Designing a minibinder against N-methyl-L-tryptophan oxidase

The target, N-methyl-L-tryptophan oxidase from Actinomycetes: MSRPRVAVIGTGVIGATTTWQLARRGADVLAFDTYSPGHDRGASAGESRIFRTAYKEGSNYVPLLRRAGQLWRELETTASAELLTMCGGLTIGPADHPDVQAVQQCAEEHDLDHEVLDADLARKRFPQHRIDDDEVMVLDPAAGVLRPEPAVQAALRAAAEAGAKILPYHQITEVAETAQGWRITSAGKDFDVDHVVFAPGPWAHRLEPLRSLPIEVRRITACWFAAHDPAAHRPDRLPIAIRRHREAGFSCFPLLDGVSIKIVPHHLGWPALPDPDELPRSAEPEFARAASAAAQRLLPGVTPHPVRIGTFAEGFTPDEHALLGPLPGHRNATVMTGFSGHGFKLAPVFGEIGADLALRGSTEHDITQLAPHRFARA

The starting binder: DDDDDEEVFLRALTRYFRRGIRRGDYEHFESLLAFYPEDDEEIFERILRIAEEHGGDEILERYFER

Structure prediction before any mutation:
Amino acid sequence: MSRPRVAVIGTGVIGATTTWQLARRGADVLAFDTYSPGHDRGASAGESRIFRTAYKEGSNYVPLLRRAGQLWRELETTASAELLTMCGGLTIGPADHPDVQAVQQCAEEHDLDHEVLDADLARKRFPQHRIDDDEVMVLDPAAGVLRPEPAVQAALRAAAEAGAKILPYHQITEVAETAQGWRITSAGKDFDVDHVVFAPGPWAHRLEPLRSLPIEVRRITACWFAAHDPAAHRPDRLPIAIRRHREAGFSCFPLLDGVSIKIVPHHLGWPALPDPDELPRSAEPEFARAASAAAQRLLPGVTPHPVRIGTFAEGFTPDEHALLGPLPGHRNATVMTGFSGHGFKLAPVFGEIGADLALRGSTEHDITQLAPHRFARA
Amino acid sequence: DDDDDEEVFLRALTRYFRRGIRRGDYEHFESLLAFYPEDDEEIFERILRIAEEHGGDEILERYFER
């Protein structure tokens, strides 16, 4: 029998890991490397993403997170790359905060190693964080930091070495269902394939078959602050953190660049960005002042002004879980989008699921919560 | 204490600026340049000085032509 031909539209981390998984199974894979000015700024500015296992978004993610961790290590070996540093992770806030409780409940339900530090012990162990008397830390040792740009490059390199065709500068102008599969039009050429995997990131609504999906694009802004003592802030001394303070909430990353700590302040909101190509190059001065105030209050080892600000676009669904599964109303199509700010860590297992669906029409993973049809009759 | 904060900040900023010049990637600096005239004129002037000292004239020309 001839090899199934599969198109992957998009080569961000989700598309790249899907292309890798398809190629290693011997599929005839065409990956369309689309290009957008806003996308490059967001990806370049990131430099770090969180990996977590004790999961506040729901304990049914734990089997997927365990598999993702294995696949990240396989990719590191295959590509001879350093992608995931398991520096541990902290969830910090009042003991009765729902996210603090959810992480603990998740860890208990799945028998995951964790520690709960009261305020006194937290201050002794992690003096990089200023801790109020009513706060605790939940330490997850099965957490760490991912390197996004190296991860995408490693996945695409591994995919190409396994036989995938990566088509650079191939913006999609049309996608049409055919009797035998799909026709992709790009760079003035038509490509006929048996199955299409849509991994468009925040550009889903640019593709006609995806236009009805319930996705709102939002702008996310990150700030970097210089560290007085870089050695104290490296991954061997400072885990990633999710902070849930009464006056501020942010993600916090250990120093990876020799000089600075990244935070992503979520308490300041993530405004709508209806056109991802209009992603602003800067943040409002009010945002930077508020991020500085949070850093000064909660991170005593950093300077008061950001040395770097970055923006990127992300698609959000109404329930803040991804869309992963067969595309409703179409045959021979898989959609992988709407990651709602927490999809990167799951990219290789989502890629495995995408390959299962494209090649076998089903997966052994439980993706019920992610199914695109969950919104079709709501 | 304020002087120590400022020195650490400017060293980190200089490192990022040199990296950006080598890579042709200055978007985060453009974000900061748009921000600092409103918030702290002294720091803005120091950012300009770093750009001049490290070959960033093209970035400054692009910024001021906006």

All structures and outcomes here are computed predictions, and none has been confirmed by experiment.

What does V8W/E38F do to the starting binder? V8, on its first helix, rests against target H228 and T303, while E38 has no lasting contact. The mutant underperforms badly in silico and is dropped. The model cannot place it reliably on the target. Tryptophan may be too bulky for position 8, though E38F could share the blame.

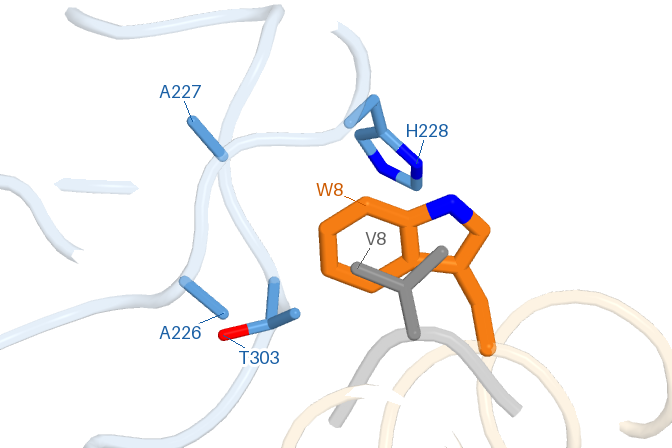
V8W beside target A226, H228 and T303, with the old side chain gray, the new one orange and target residues blue. In every panel, a dashed line is a polar contact in that particular model; some don't hold up in repeat predictions, and the text doesn't count them.

How does S31N/F35Y compare? On the binder's second helix, S31 hydrogen-bonds to the backbone of target R281 and touches S282, and F35 lies against target A288. The pair is predicted to be tolerated without real gain, so the starting design remains the template, the best design so far, on which each step builds. N31 keeps the hydrogen bond and Y35 also reaches target P306 and I309, but the extra contact brings no evident benefit.

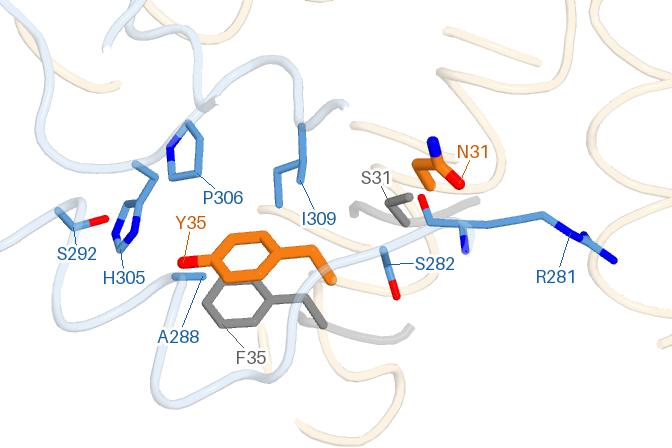
F35Y and S31N with target R281, S282, A288, P306 and I309.

What comes of Y16H/H28D/F35Y/H54E? Binder Y16 hydrogen-bonds to target D257 and S260 and contacts V259, V307 and R308. Binder H28 leans on target R308, F35 on A288, and H54 on nothing consistently. This combination outperforms the template in silico and replaces it. H16 preserves the hydrogen bonds, D28 forms salt bridges with target R41 and R308, and Y35 spreads across the target from A288 to I309, hydrogen-bonding to S292 and H305. E54 stays out of the interface. An acid facing these arginines is a plausible source of the gain, but no mutation is isolated.

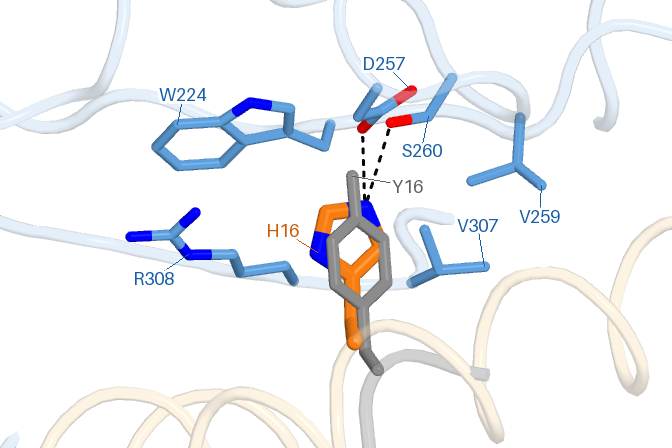
Y16H with target W224, D257, V259, S260, V307 and R308.

What happens with S31N/D39E? In the new template, S31 touches target S282 and I309 and bonds to the backbone of A283, while D39 has no stable partner. The model rates this variant more likely to bind, and both mutations carry forward. N31 hydrogen-bonds to the backbone of target I309, and E39 forms a salt bridge with target R289. Each side chain is longer than before, which may bring these partners within reach. S31N was part of a neutral pair earlier, so its value may depend on its surroundings.

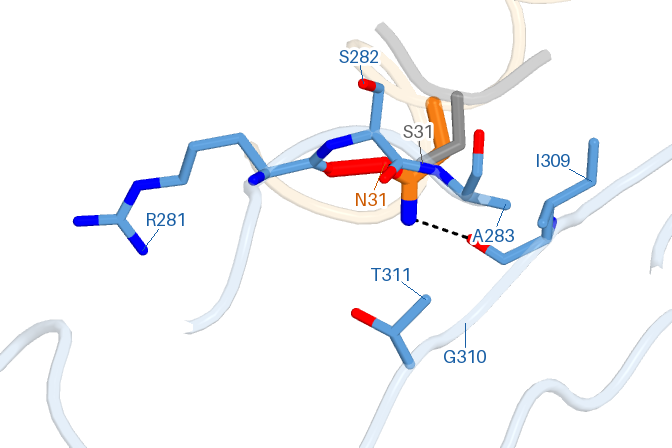
S31N with target S282, A283 and I309.

What is the effect of A12Y/R19F? Binder A12 sits among target A226, V259 and V307. Binder R19 pairs with target E47, though it also lies near the positive R308. The result is far inferior by the score and is discarded. The binder shifts, Y12 loses V307, F19 finds no regular partner, and H16 gives up its bond to target D257. A large ring probably displaces the helix, and the missing salt bridge may add to the cost.

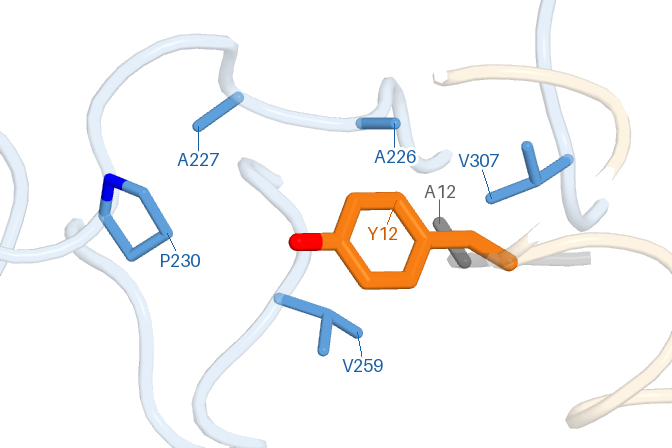
A12Y with target A226, V259 and V307.

How does V8I/F9M/L32R fare? Binder V8 contacts target A226, H228 and T303, F9 covers H305 and V307, and L32 lies along the target strand from V307 to I309. The set is predicted to be highly damaging, and the template stays. I8 loses A226, although M9 touches more of the target than F9 did. R32 bonds to the backbone of V307 but no longer packs against V307 or I309. Putting a positive charge on this hydrophobic patch, beside target R308, is a likely penalty.

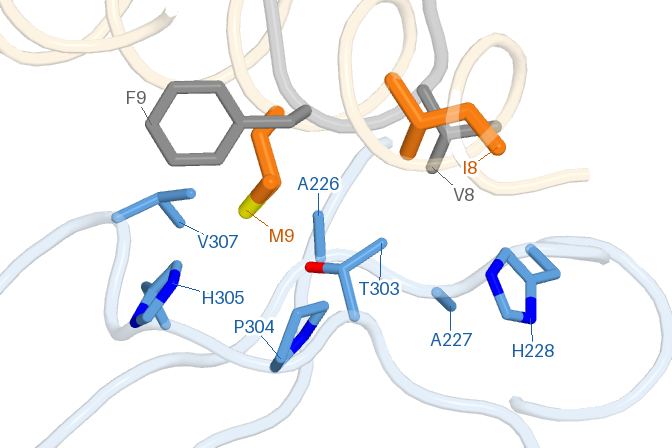
F9M and V8I with target A226, H228, T303, H305 and V307.

What about L32D/I43Y/R66W? Binder L32 covers the same target strand, I43 on the third helix touches target H305, and R66 only grazes target R281. The variant underperforms severely in silico and is set aside. No dependable binding arrangement emerges. Both charges tried at position 32 accompany large losses, suggesting a need for a hydrophobic side chain, though neither was tested alone.

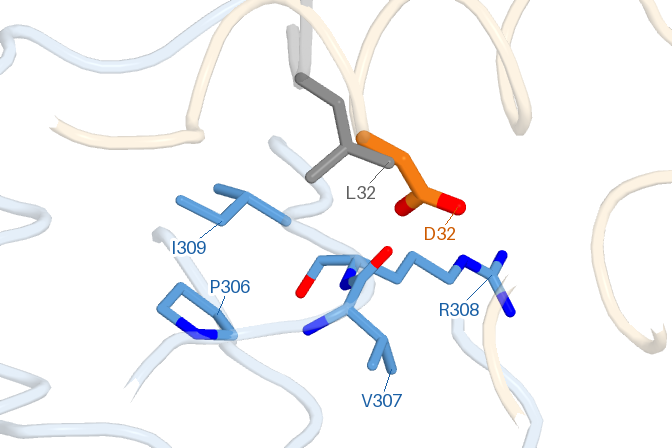
L32D with target P306, V307, R308 and I309.

Where does F9L/A34F lead? Binder F9 rests on target H305 and V307, and A34 has no regular contact. By the model, the mutant is less likely to bind, so it is not kept. L9 trades V307 for T303, F34 reaches target S282, and binder I43 slips off H305. Leucine may cover this surface less well than a flat ring.

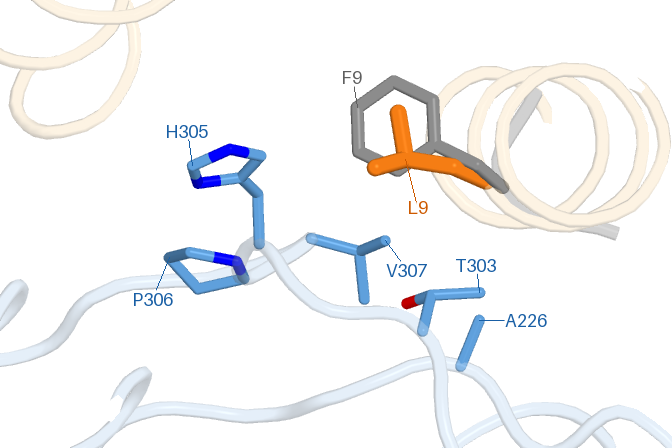
F9L with target T303, H305 and V307.

How does the binder respond to F9Y/H16S/I43L? Its F9 and I43 both touch target H305, and its H16 hydrogen-bonds to target D257 and S260 while contacting V307 and R308. This step is inferior by the score and leaves the template in place. Y9 keeps the ring's contacts and adds a bond to the H305 backbone. S16, however, bonds only to the V307 backbone, and L43 loses touch with the target. Those losses may outweigh whatever tyrosine offers.

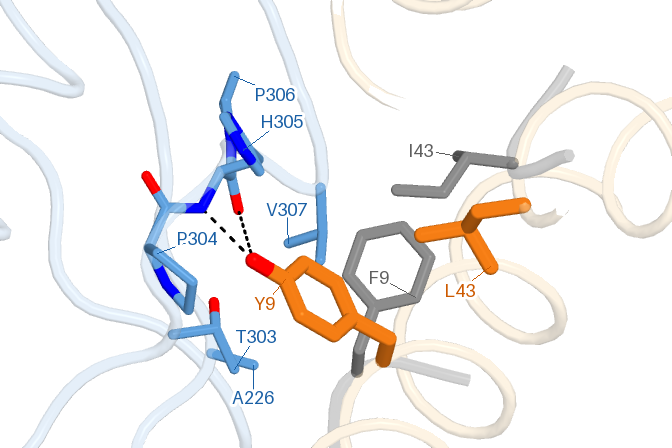
F9Y and I43L with target T303, P304, H305 and V307.

What follows from V8L/L13E/R15V/Y36V? Binder V8 sits against target A226, H228 and T303, and L13 against V307. Binder R15 touches target V259 and bonds to the D257 backbone, while Y36 bonds to the P306 backbone. Together the mutations are predicted to be very damaging, and none is retained. The model finds no convincing placement. Glutamate brings a charge toward hydrophobic V307, and valine cannot supply tyrosine's hydrogen bond, but the cause cannot be singled out.

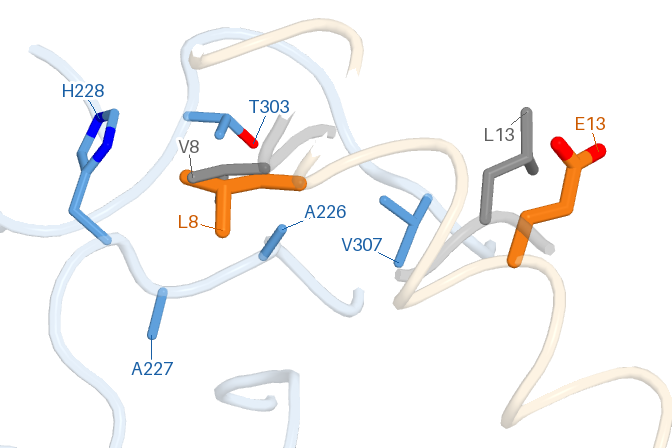
V8L and L13E with target A226, H228, T303 and V307.

What does L13Y/D28T/N31M/R66A bring? Binder L13 touches target V307, D28 pairs with R308, N31 bonds to the I309 backbone, and R66 brushes R281. The variant underperforms in silico and goes no further. Y13 still meets V307, and A66 makes no lasting contact. M31 lies against target A283, I309 and T311, while T28 takes over the backbone bond to I309. The salt bridge to R308 is gone, which may explain the decline.

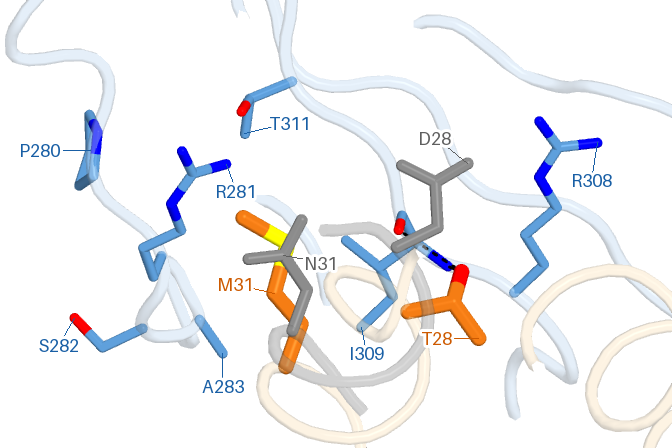
N31M and D28T with target A283, R308, I309 and T311.

How does A12V/R15Q/E27A turn out? Binder A12 nestles among target A226, V259 and V307, R15 engages D257 and V259, and E27 scarcely reaches P280. The mutations are predicted to be tolerated, scoring about level with the template, which stays. V12 keeps alanine's partners, Q15 retains V259 without the bond to D257, and A27 remains marginal. Position 12 apparently has room for valine, and that hydrogen bond seems dispensable.

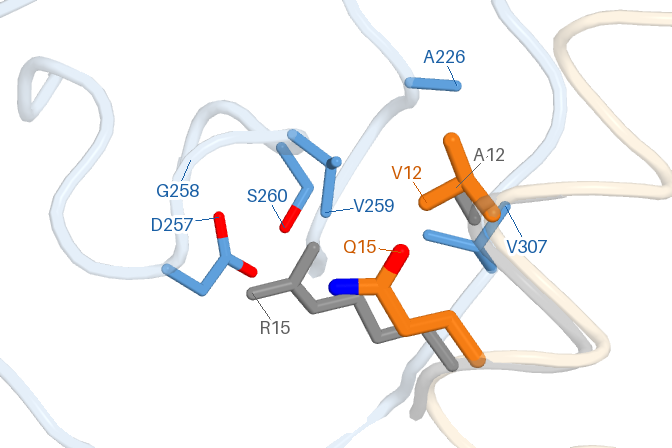
A12V and R15Q with target A226, D257, V259 and V307.

And A12L/I43V? Binder A12 faces target A226, V259 and V307, and I43 meets H305. The model finds this pair much less likely to bind, and it is rejected. It yields no trustworthy bound structure. Taken with the tyrosine and valine variants, this suggests that only small side chains fit at position 12, although I43V may contribute.

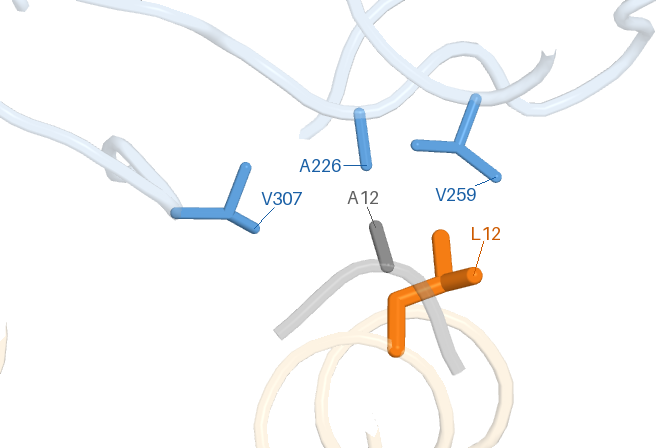
A12L with target A226, V259 and V307.

What results from D5N/L13H/E27F/A34V? Binder D5 hydrogen-bonds to target H228 and touches T303, and L13 contacts V307. E27 lies at the fringe near target P280, and A34 has no settled partner. The design is greatly inferior by the score and is abandoned. Its position on the target is too uncertain to read contacts from. Weaker pairing with H228 or a polar residue against V307 could be responsible.

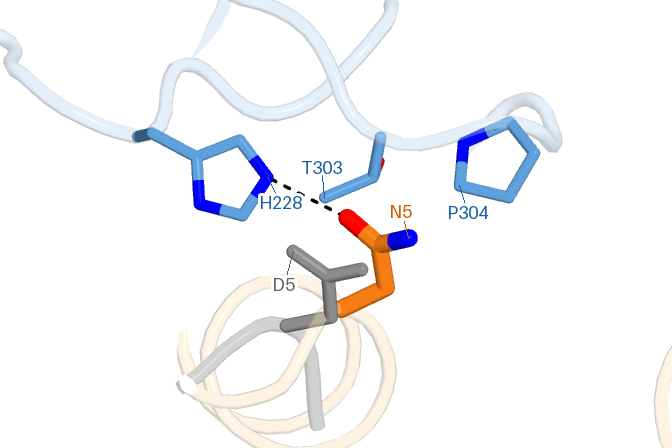
D5N with target H228, T303 and P304.

What does F9A/E27D/Y35F change? Binder F9 covers target H305 and V307, E27 just skims P280, and Y35 spans P285, A288, R289, P306 and I309. The mutant underperforms by a wide margin in silico, so the template holds. A9 hardly reaches the target, and F35 loses P285 and R289. D27 gains a salt bridge with target R281, evidently too little to compensate. Since swapping phenylalanine for tyrosine at 35 was part of a neutral step earlier, losing the ring at 9 is the stronger suspect.

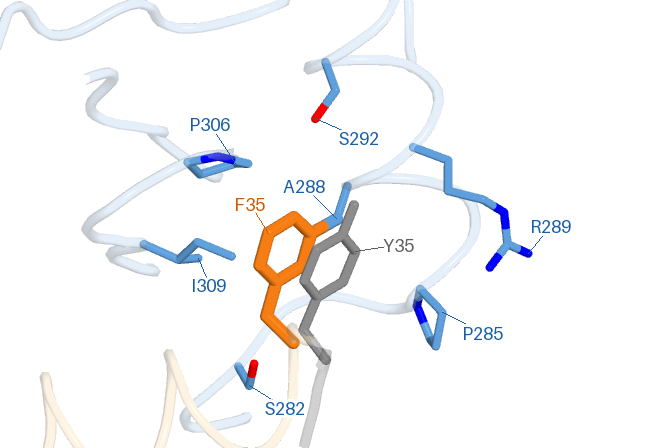
Y35F with target P285, A288, R289, P306 and I309.

How does L13I/R15F/E27R perform? Binder L13 touches target V307, R15 contacts V259 and the D257 backbone, and E27 makes only glancing contact with P280. The combination is predicted to be advantageous and becomes the template. I13 keeps V307, and F15 lies against D257 and V259. R27 forms a salt bridge with target D40 and packs against P280 and R41, despite sharing the latter's charge. Binder R23 also pairs with target E47. The new charge pairs and the ring over V259 may all help, but their shares are unknown.

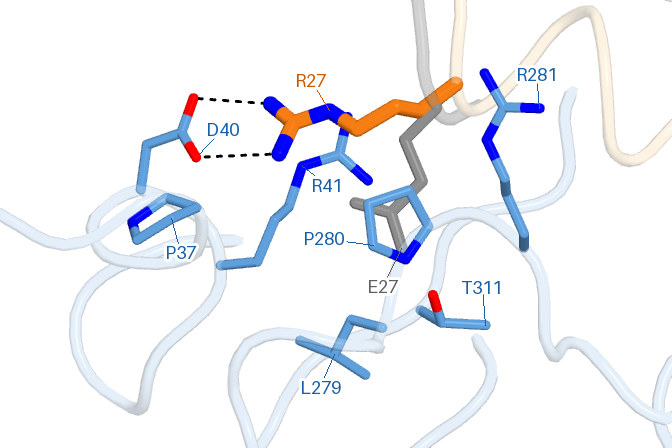
E27R with target D40, R41 and P280.

The best design overall is this one, far superior to the start by the score and with a confidently predicted interface. It carries L13I/R15F/Y16H/E27R/H28D/S31N/F35Y/D39E/H54E.

Its sequence: DDDDDEEVFLRAITFHFRRGIRRGDYRDFENLLAYYPEEDEEIFERILRIAEEEGGDEILERYFER

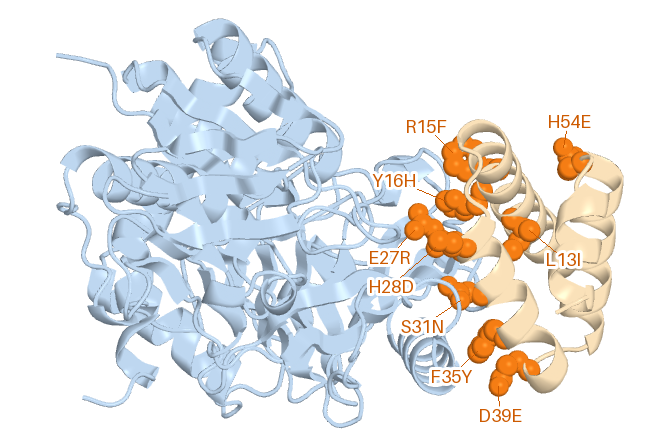
The whole final complex, with the target pale blue, the binder pale orange and side chains that differ from the start as orange spheres.

What does this target want from a binder? The predictions favor hydrophobic cover for the target strand from V307 to I309 and for nearby A226, V259 and H305. On the binder, that means valine at 8, phenylalanine at 9, alanine or valine at 12, isoleucine or leucine at 13, leucine at 32 and isoleucine at 43. The best design adds F15 over target V259 and Y35 between target A288 and I309.

Around this core, the predictions favor matched polar partners. Binder D28 pairs with target R41 and R308, E39 with R289, R27 with D40, and R19 and R23 with E47. Hydrogen bonds run from binder D5 to target H228, H16 to S260, and N31 and Y36 to the backbone of I309 and P306. Because the mutations came in groups, these preferences are inferences. The model's results argue against enlarging position 8, going beyond valine at 12, removing the ring at 9, shrinking 16 to serine, giving up the acid at 28, and placing charge at 13 or 32.